The target was a FeoA-like domain-containing protein from Planctomycetota, annotated as a ferrous iron transporter protein; the sequence used may be just one of its domains. Its binding site combined the N-terminal stretch with a neighbouring surface of strands and loops.

Target sequence: MMDRTLQSSFSTTGKSQMEKTNTKTLDKIQAGTAVRIAAIEAGRGLKNRLAAMGLLADVDIRVVRNDGAGQIIISVKSSKIILGRGMSHKVFVVEI

The starting binder was a 122-residue nanobody: QVQLQESGGGLVQAGGSLRLSCAASGRTSSTLKYGWFRQAPGKEREFVAAVRRSSGSTYNADSVKGRFTISRDNAKNTVSLQMNSLKPEDTAVYYCAAESFVPRTGELEDYWGQGTQVTVSS

Backbone model:
């Protein structure tokens, strides 16, 4: 099935003068925002556990709740996952 | 950080088929998606197709929908474009591209190959 987000993800027409796109860590994303995971910068064990829950590079997620100081709740394919502050700081994302 | 090299271009008759290949090297584990673009003489570069490295899900431009199929093989670090039912208007230089995360800067960057010529004759 077609994934139309792929077209917009290669920003303009893929021009050679493309600017670099900054990411943010997941802990900084406001509730209600949809983001795409750019990378998970964590050790192998944690990466594997997150991947088993559907959290890996290039996956789209939505932040359901983020109070800024505690846990963050995200939605991945209709499932909700609770991430601690230390973990969400290791997840790099781009707002979509 | 990612190097891309296209191959498989050439001369083919209208109605024919051609398979392009792109070898990716370097830090390919940080690559989020691959794509193919093309540029015909006197025209701007245009998107052809893209594939997510992780899931393999794809998207094709309307002009090639149903005729071209992009795929990737993560074990071999290759990206392919199967082009069927070729038309003279498909004549162009085809470029492989990758979007990758750069840990040092926290940025997404696009990497490009040098291109391969496809010529479709009547």

Numbering is sequential along each chain and follows no antibody scheme. Initially, the nanobody's CDR1, CDR2 and framework surrounded target D3, L6, F10 and D58, while CDR3 ran along target K20 to T23 and reached A38, E41 and F92. All structures and outcomes described here were computed, and none was checked by experiment. Each candidate was made from, and compared with, the best design so far, called the baseline. Edited positions always belong to the binder.

The first candidate changed A to T at position 50, P to S at position 103 and L to N at position 108. A50 had packed against target L6, and P103 had grazed target E41. L108 had shared a backbone hydrogen bond with target T21 and rested on A38 and V94. The candidate scored far below the baseline and had no reliable pose. Placing polar asparagine on a nonpolar patch may have been costly, but the three effects could not be separated.

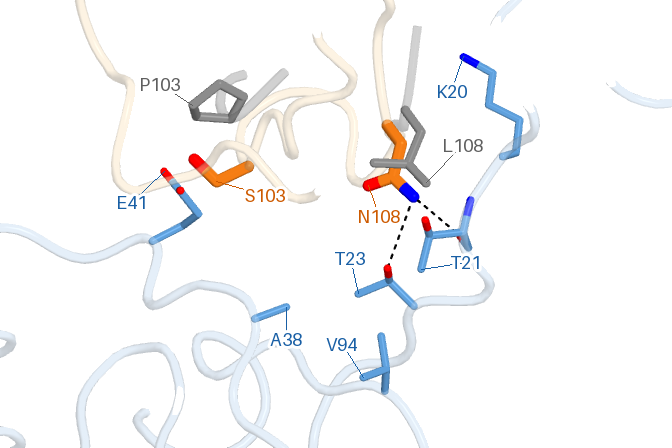
L to N at position 108 and P to S at position 103 near target T21, A38, E41 and V94, with old side chains gray, new ones orange and target residues blue. Only one of the repeated predictions is pictured each time, with dashes for its possible hydrogen bonds; the text follows the consensus of the predictions, so the two can differ.

Next came K to I at position 33, R to L at position 52 and F to Y at position 101. K33 had touched target L6, S9 and F10, R52 had formed salt bridges with target D3 and D58, and F101 had lain against target T23, A38, A39, E41 and F92. This combination scored far below the baseline, with no dependable placement. Leucine could not supply the salt bridges, and the tyrosine hydroxyl may have fitted poorly.

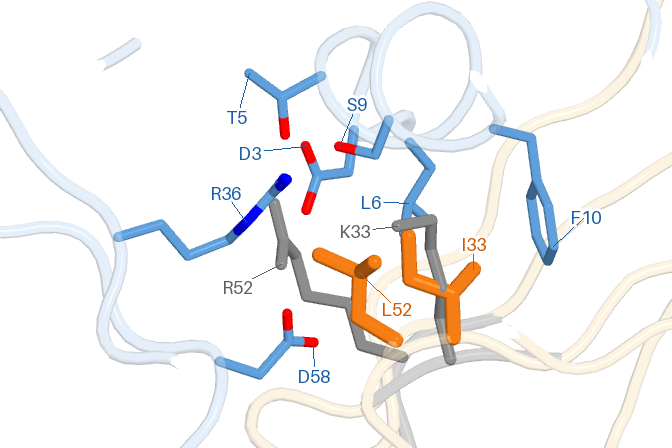
K to I at position 33 and R to L at position 52 near target D3, L6, F10 and D58.

A single CDR3 edit, D to M at position 110, replaced a residue that only brushed target F10 and M18. It scored above the baseline and was carried forward. M110 packed against target F10 and T13 and made a backbone hydrogen bond with E19. Framework F47 also reached target F10, although W112 lost target G14. A flexible, nonpolar side chain probably suited the neighbouring aromatic ring better than a carboxylate did.

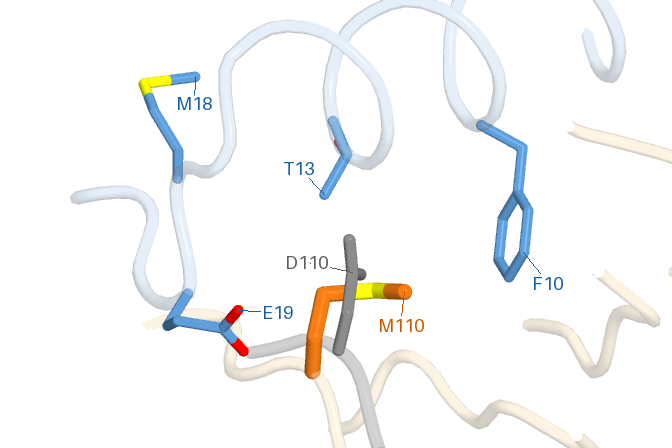
D to M at position 110 beside target F10, T13, M18 and E19.

K to I at position 33 was then tried alone. In the new baseline, this lysine touched target L6 and F10, hydrogen-bonded to S9 and formed a salt bridge with D58, while lying near the like charge of R36. The candidate scored about level and was not kept. I33 retained only the packing on L6 and F10, suggesting that the lysine's polar contacts brought little net benefit.

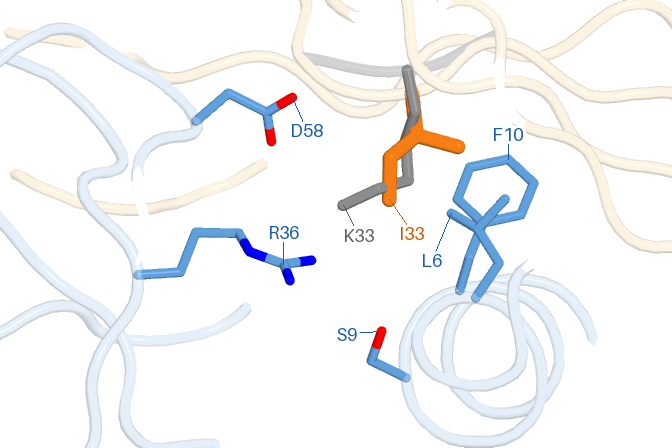
K to I at position 33 among target L6, S9, F10, R36 and D58.

Another candidate combined S to Y at position 54, T to W at position 58 and L to K at position 108. S54 had skimmed target A57 and D58, T58 had paired its backbone with target D3, and L108 had covered target A38 and V94. It scored far below the baseline, and its pose was uncertain. Crowding in CDR2 and a charge on a nonpolar surface were both plausible causes.

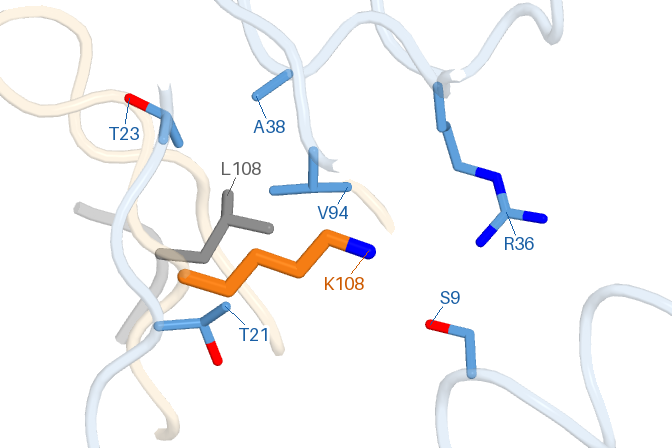
L to K at position 108 near target T21, R36, A38 and V94.

Y to L at position 59 was paired with G to Y at position 106 and L to Y at position 108. Y59 had contacted target M2, L6 and Q7, while G106 and L108 had made backbone hydrogen bonds with target T23 and T21, respectively. The result scored far below the baseline and gave no trustworthy complex. Two large rings may have kept CDR3 from lying close to the target strand.

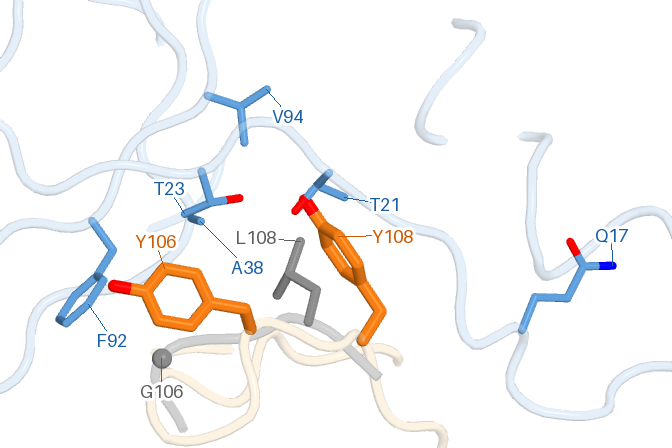
G to Y at position 106 and L to Y at position 108 near target T21, T23, A38 and V94.

The following edits were K to Q at position 33, E to R at position 99 and M to D at position 110. All three old residues had touched target F10, and K33 had also bonded to S9 and D58. Together they scored below the baseline. Q33 still packed on target L6 and F10, and R99 hydrogen-bonded to target S9. D110 kept the backbone bond to target E19 but sat near its negative charge and no longer packed on F10. Reversing the earlier methionine edit probably contributed to the decline.

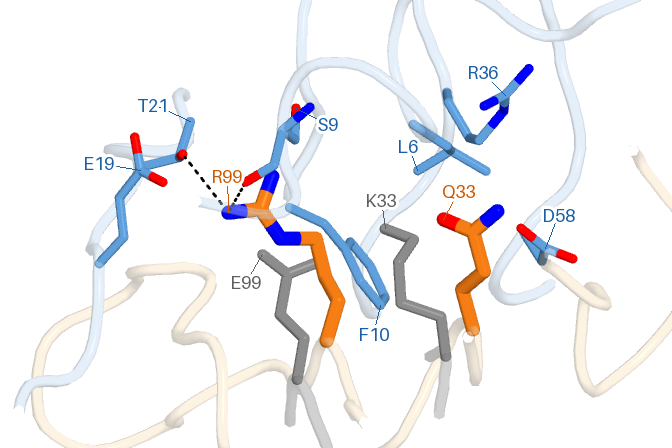
K to Q at position 33 and E to R at position 99 near target L6, S9, F10 and D58.

R to N at position 52, L to Q at position 108 and M to E at position 110 were made together. They replaced the salt-bridge partner of target D3 and D58, the leucine on target A38 and V94, and the methionine on target F10 and T13. This candidate scored far below the baseline and could not be placed with confidence. Giving up charge pairing and two nonpolar contacts at once may have been too much.

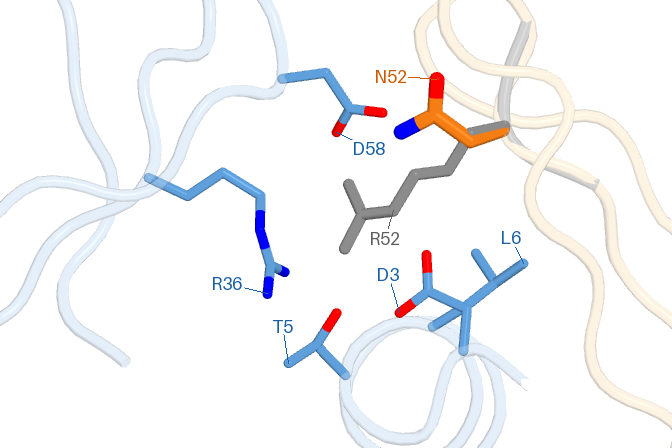
R to N at position 52 near target D3, T5, R36 and D58.

In CDR1, L to I at position 32 altered a side chain resting on target A38 and D58. It scored about the same as the baseline, which stayed in place. I32 kept both contacts, so this spot seemed to tolerate a change in branching.

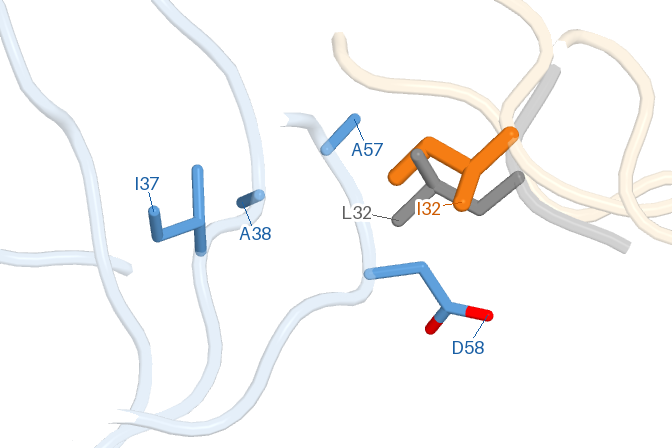
L to I at position 32 beside target A38, A57 and D58.

The next candidate carried K to W at position 33, E to R at position 99 and E to T at position 107. K33 had contacted target L6, S9, F10 and D58, E99 had touched target F10, and E107 had lain against target K20. It scored above the baseline, and all three edits were retained. W33 packed on target L6 and F10, R99 hydrogen-bonded to target T21 and the backbone of M18, and T107 touched target K20 and T21. Some CDR2 hydrogen bonds, to target D3 and T5, disappeared. Broader nonpolar coverage and new CDR3 bonds may have outweighed that loss, but no single edit could be credited, and R99 had already appeared in a lower-scoring candidate.

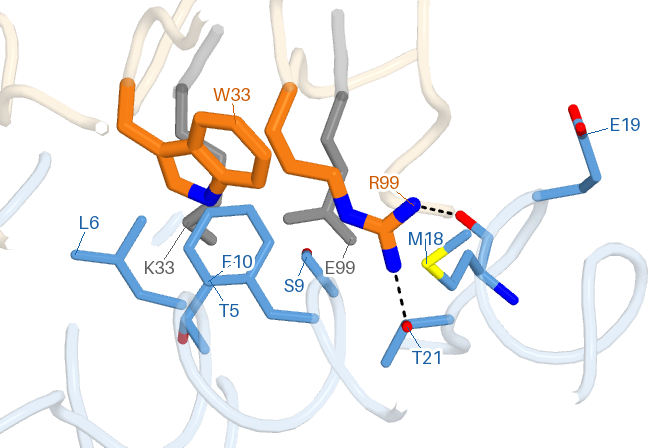
K to W at position 33 and E to R at position 99 near target L6, F10, M18 and T21.

F to V at position 101 removed the ring lying against target T23, A39, E41 and F92. With this edit alone, the candidate scored far below the baseline and lacked a credible pose. Valine is nonpolar but probably too short to span that patch.

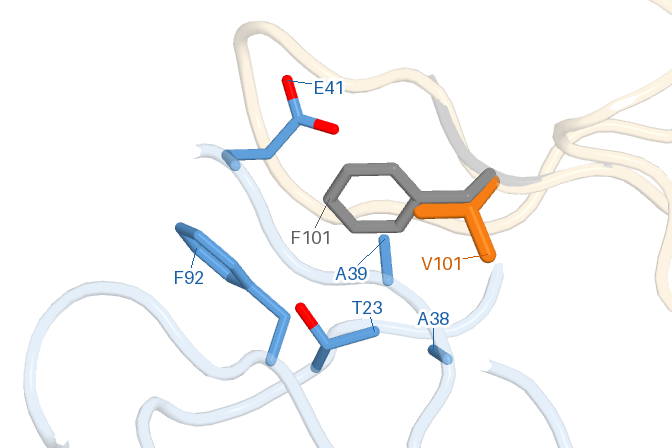
F to V at position 101 near target T23, A39, E41 and F92.

A further candidate joined W to L at position 33, S to E at position 55 and F to I at position 101. W33 had covered target L6 and F10, S55 had no lasting contact, and F101 had occupied the patch by target F92. The trio scored far below the baseline, with no settled binding geometry. Losing the ring at 101 was the likeliest cause, given the valine result, though the other edits could have contributed.

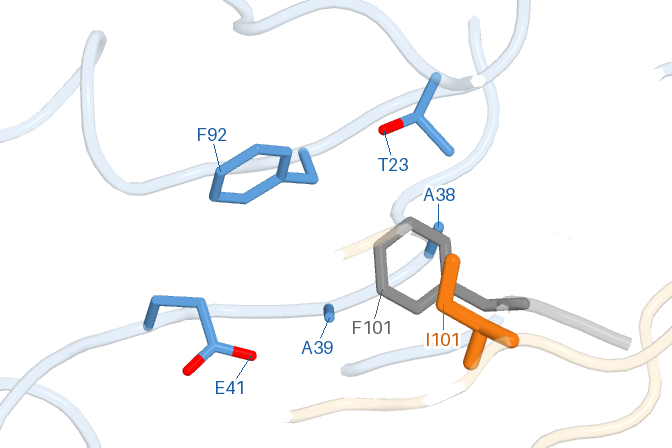
F to I at position 101 near target T23, A39, E41 and F92.

P to R at position 103 changed a CDR3 residue that packed against target E41. The candidate scored on a par with the baseline and was not adopted. R103 kept the contact and added a salt bridge to E41. Competition from water, or the loss of proline's rigidity, may have offset the new pairing.

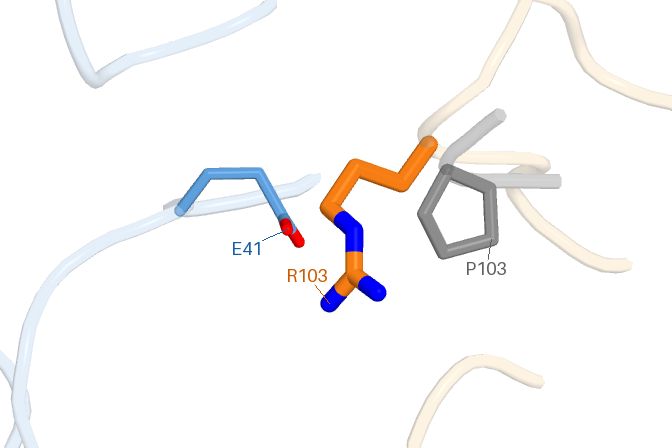
P to R at position 103 beside target E41.

L to E at position 32 came with F to K at position 101 and T to I at position 107. L32 had touched target A38, F101 the patch by target F92, and T107 target K20 and T21. This candidate scored far below the baseline, and no convincing pose emerged. Two nonpolar contact residues had become charged, which probably made them harder to bury.

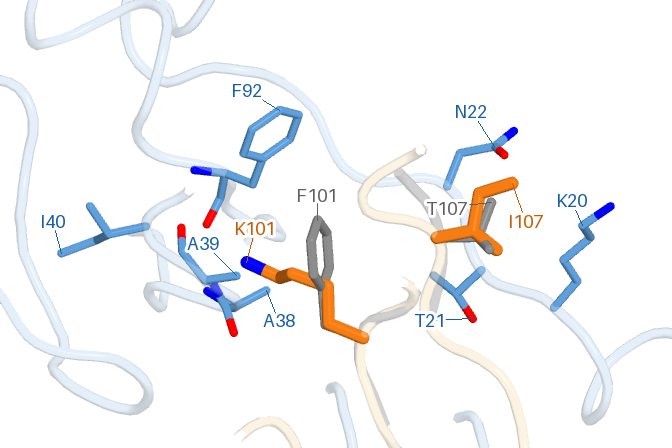
F to K at position 101 and T to I at position 107 near target K20, T21, A39 and F92.

R to W at position 52, S to R at position 54 and T to I at position 107 followed. R52 had formed salt bridges with target D3 and D58, S54 had hydrogen-bonded to D58, and T107 had touched target K20 and T21. The set scored far below the baseline. W52 packed on target L6 and D58, R54 on target A57, and I107 on K20 alone. The loss of polar bonds to both aspartates was a likely reason.

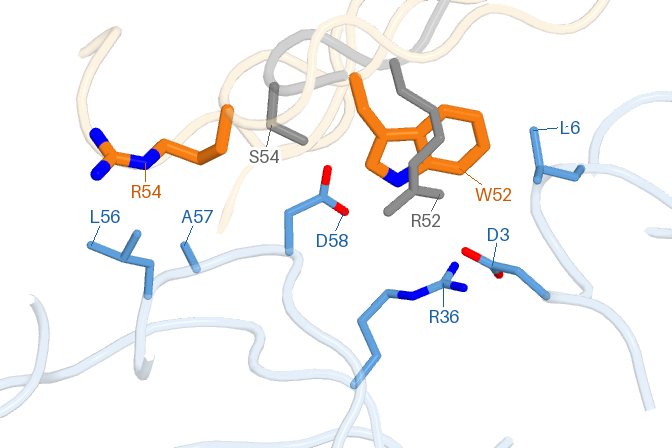
R to W at position 52 and S to R at position 54 near target D3, L6, A57 and D58.

Within CDR3, R to F at position 99 was combined with F to I at position 101 and G to A at position 106. R99 had bonded to target M18 and T21, F101 had packed by target F92, and G106 had paired with the target T23 backbone. The candidate scored far below the baseline and had no well-defined pose. Phenylalanine could not replace the arginine's hydrogen bonds, but losing the ring at 101 may have been sufficient.

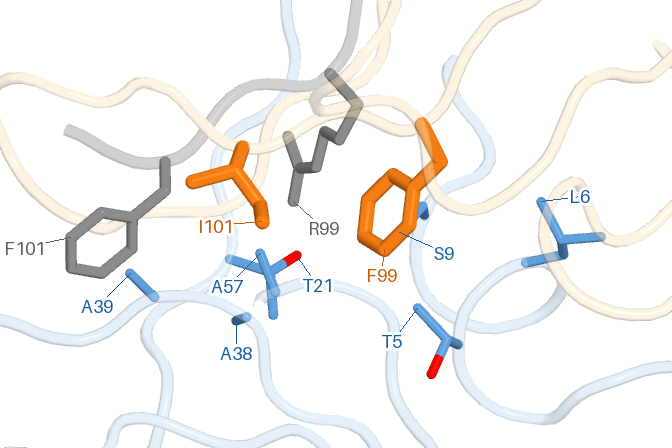
R to F at position 99 and F to I at position 101 near target L6, T21, A38 and A39.

On its own, F to R at position 101 replaced the contact with target T23, A39, E41 and F92. It scored far below the baseline, leaving the placement unresolved. Length and a charge complementary to E41 were apparently no substitute for a flat, nonpolar ring.

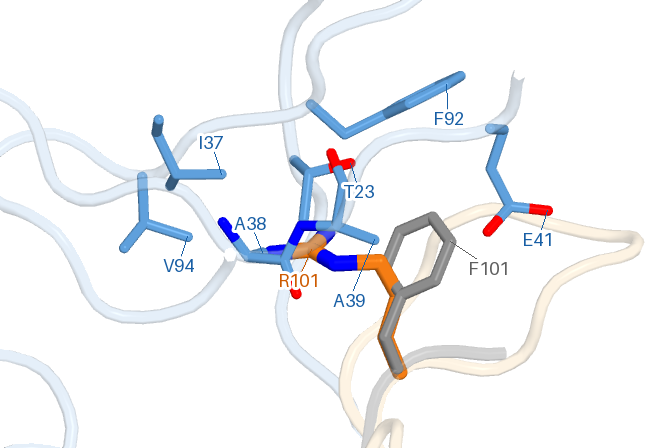
F to R at position 101 near target T23, A39, E41 and F92.

Another candidate introduced R to H at position 27, Y to D at position 34 and Y to D at position 59. R27 and Y34 had no persistent target contacts, whereas Y59 had packed on target M2 and L6. It scored above the baseline, and all three edits were carried forward. H27 and D34 made no steady contacts, and D59 touched only target M2. Elsewhere, W33 gained target M2, F47 gained target Q7 and M110 regained its backbone bond with target E19, while R52 lost its salt bridge to target D3. The target's N-terminus seemed to have shifted, but the contacts did not clearly explain the improvement.

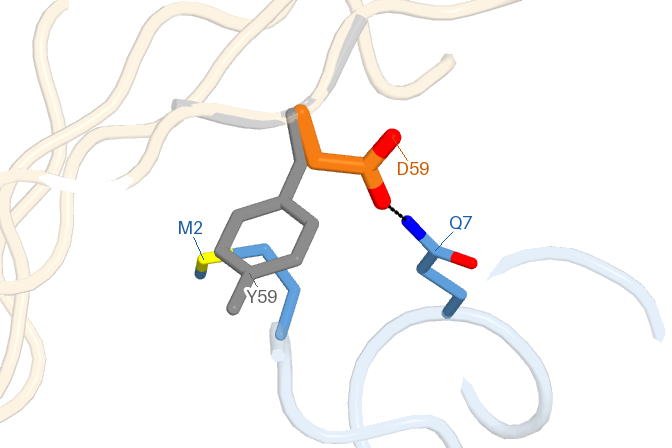
Y to D at position 59 near target M2 and Q7.

T to Q at position 107, L to H at position 108 and M to F at position 110 altered the CDR3 stretch lying along the target. T107 had touched target K20 and T21, L108 target T21 and A38, and M110 target M18 and E19. The candidate scored far below the baseline, without a reliable pose. The new side chains may have disturbed the close backbone pairing.

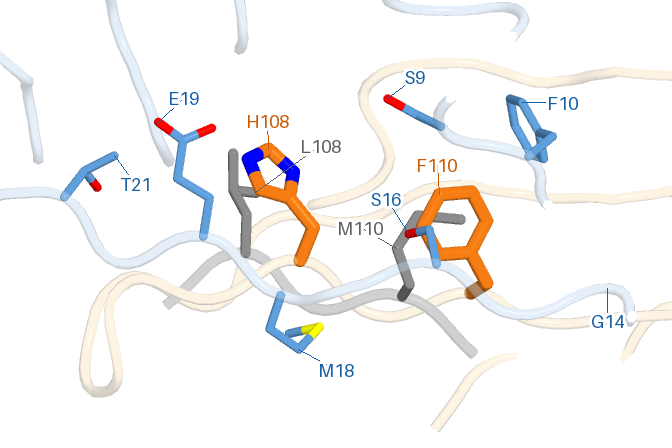
L to H at position 108 and M to F at position 110 near target F10, M18, E19 and T21.

The best design overall carried H27, W33, D34, D59, R99, T107 and M110. It scored far above the starting nanobody, and its predicted interface was confident.

Final sequence: QVQLQESGGGLVQAGGSLRLSCAASGHTSSTLWDGWFRQAPGKEREFVAAVRRSSGSTDNADSVKGRFTISRDNAKNTVSLQMNSLKPEDTAVYYCAARSFVPRTGTLEMYWGQGTQVTVSS

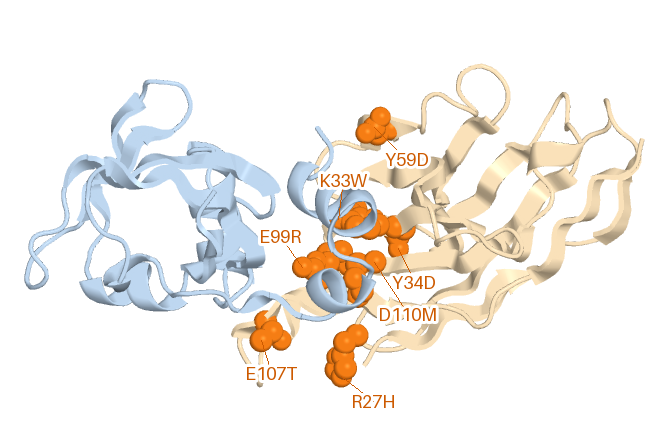
The final complex, with the target pale blue, the binder pale orange and side chains that differ from the start as orange spheres.

The predictions favored a CDR3 lying closely along the target, with binder G106, L108 and M110 making backbone hydrogen bonds to target T23, T21 and E19. The clearest side-chain preferences, each tested by single edits, were phenylalanine at 101, against target T23, A39, E41 and F92, and methionine over aspartate at 110. Leucine at 108, on target A38, and arginine at 52, paired with target D58, also appeared favored, although they were only ever replaced alongside other edits. The same caution applied to a small residue at 106, to R99 bonding with target M18 and T21, and to W33 covering target M2 and L6.

Position 32 accepted either leucine or isoleucine, and an extra salt bridge from position 103 brought no predicted gain. The predictions argued against small or charged residues at 101 and, less directly, against polar or bulky residues at 108, crowding at 106 and removing the positive charge at 52.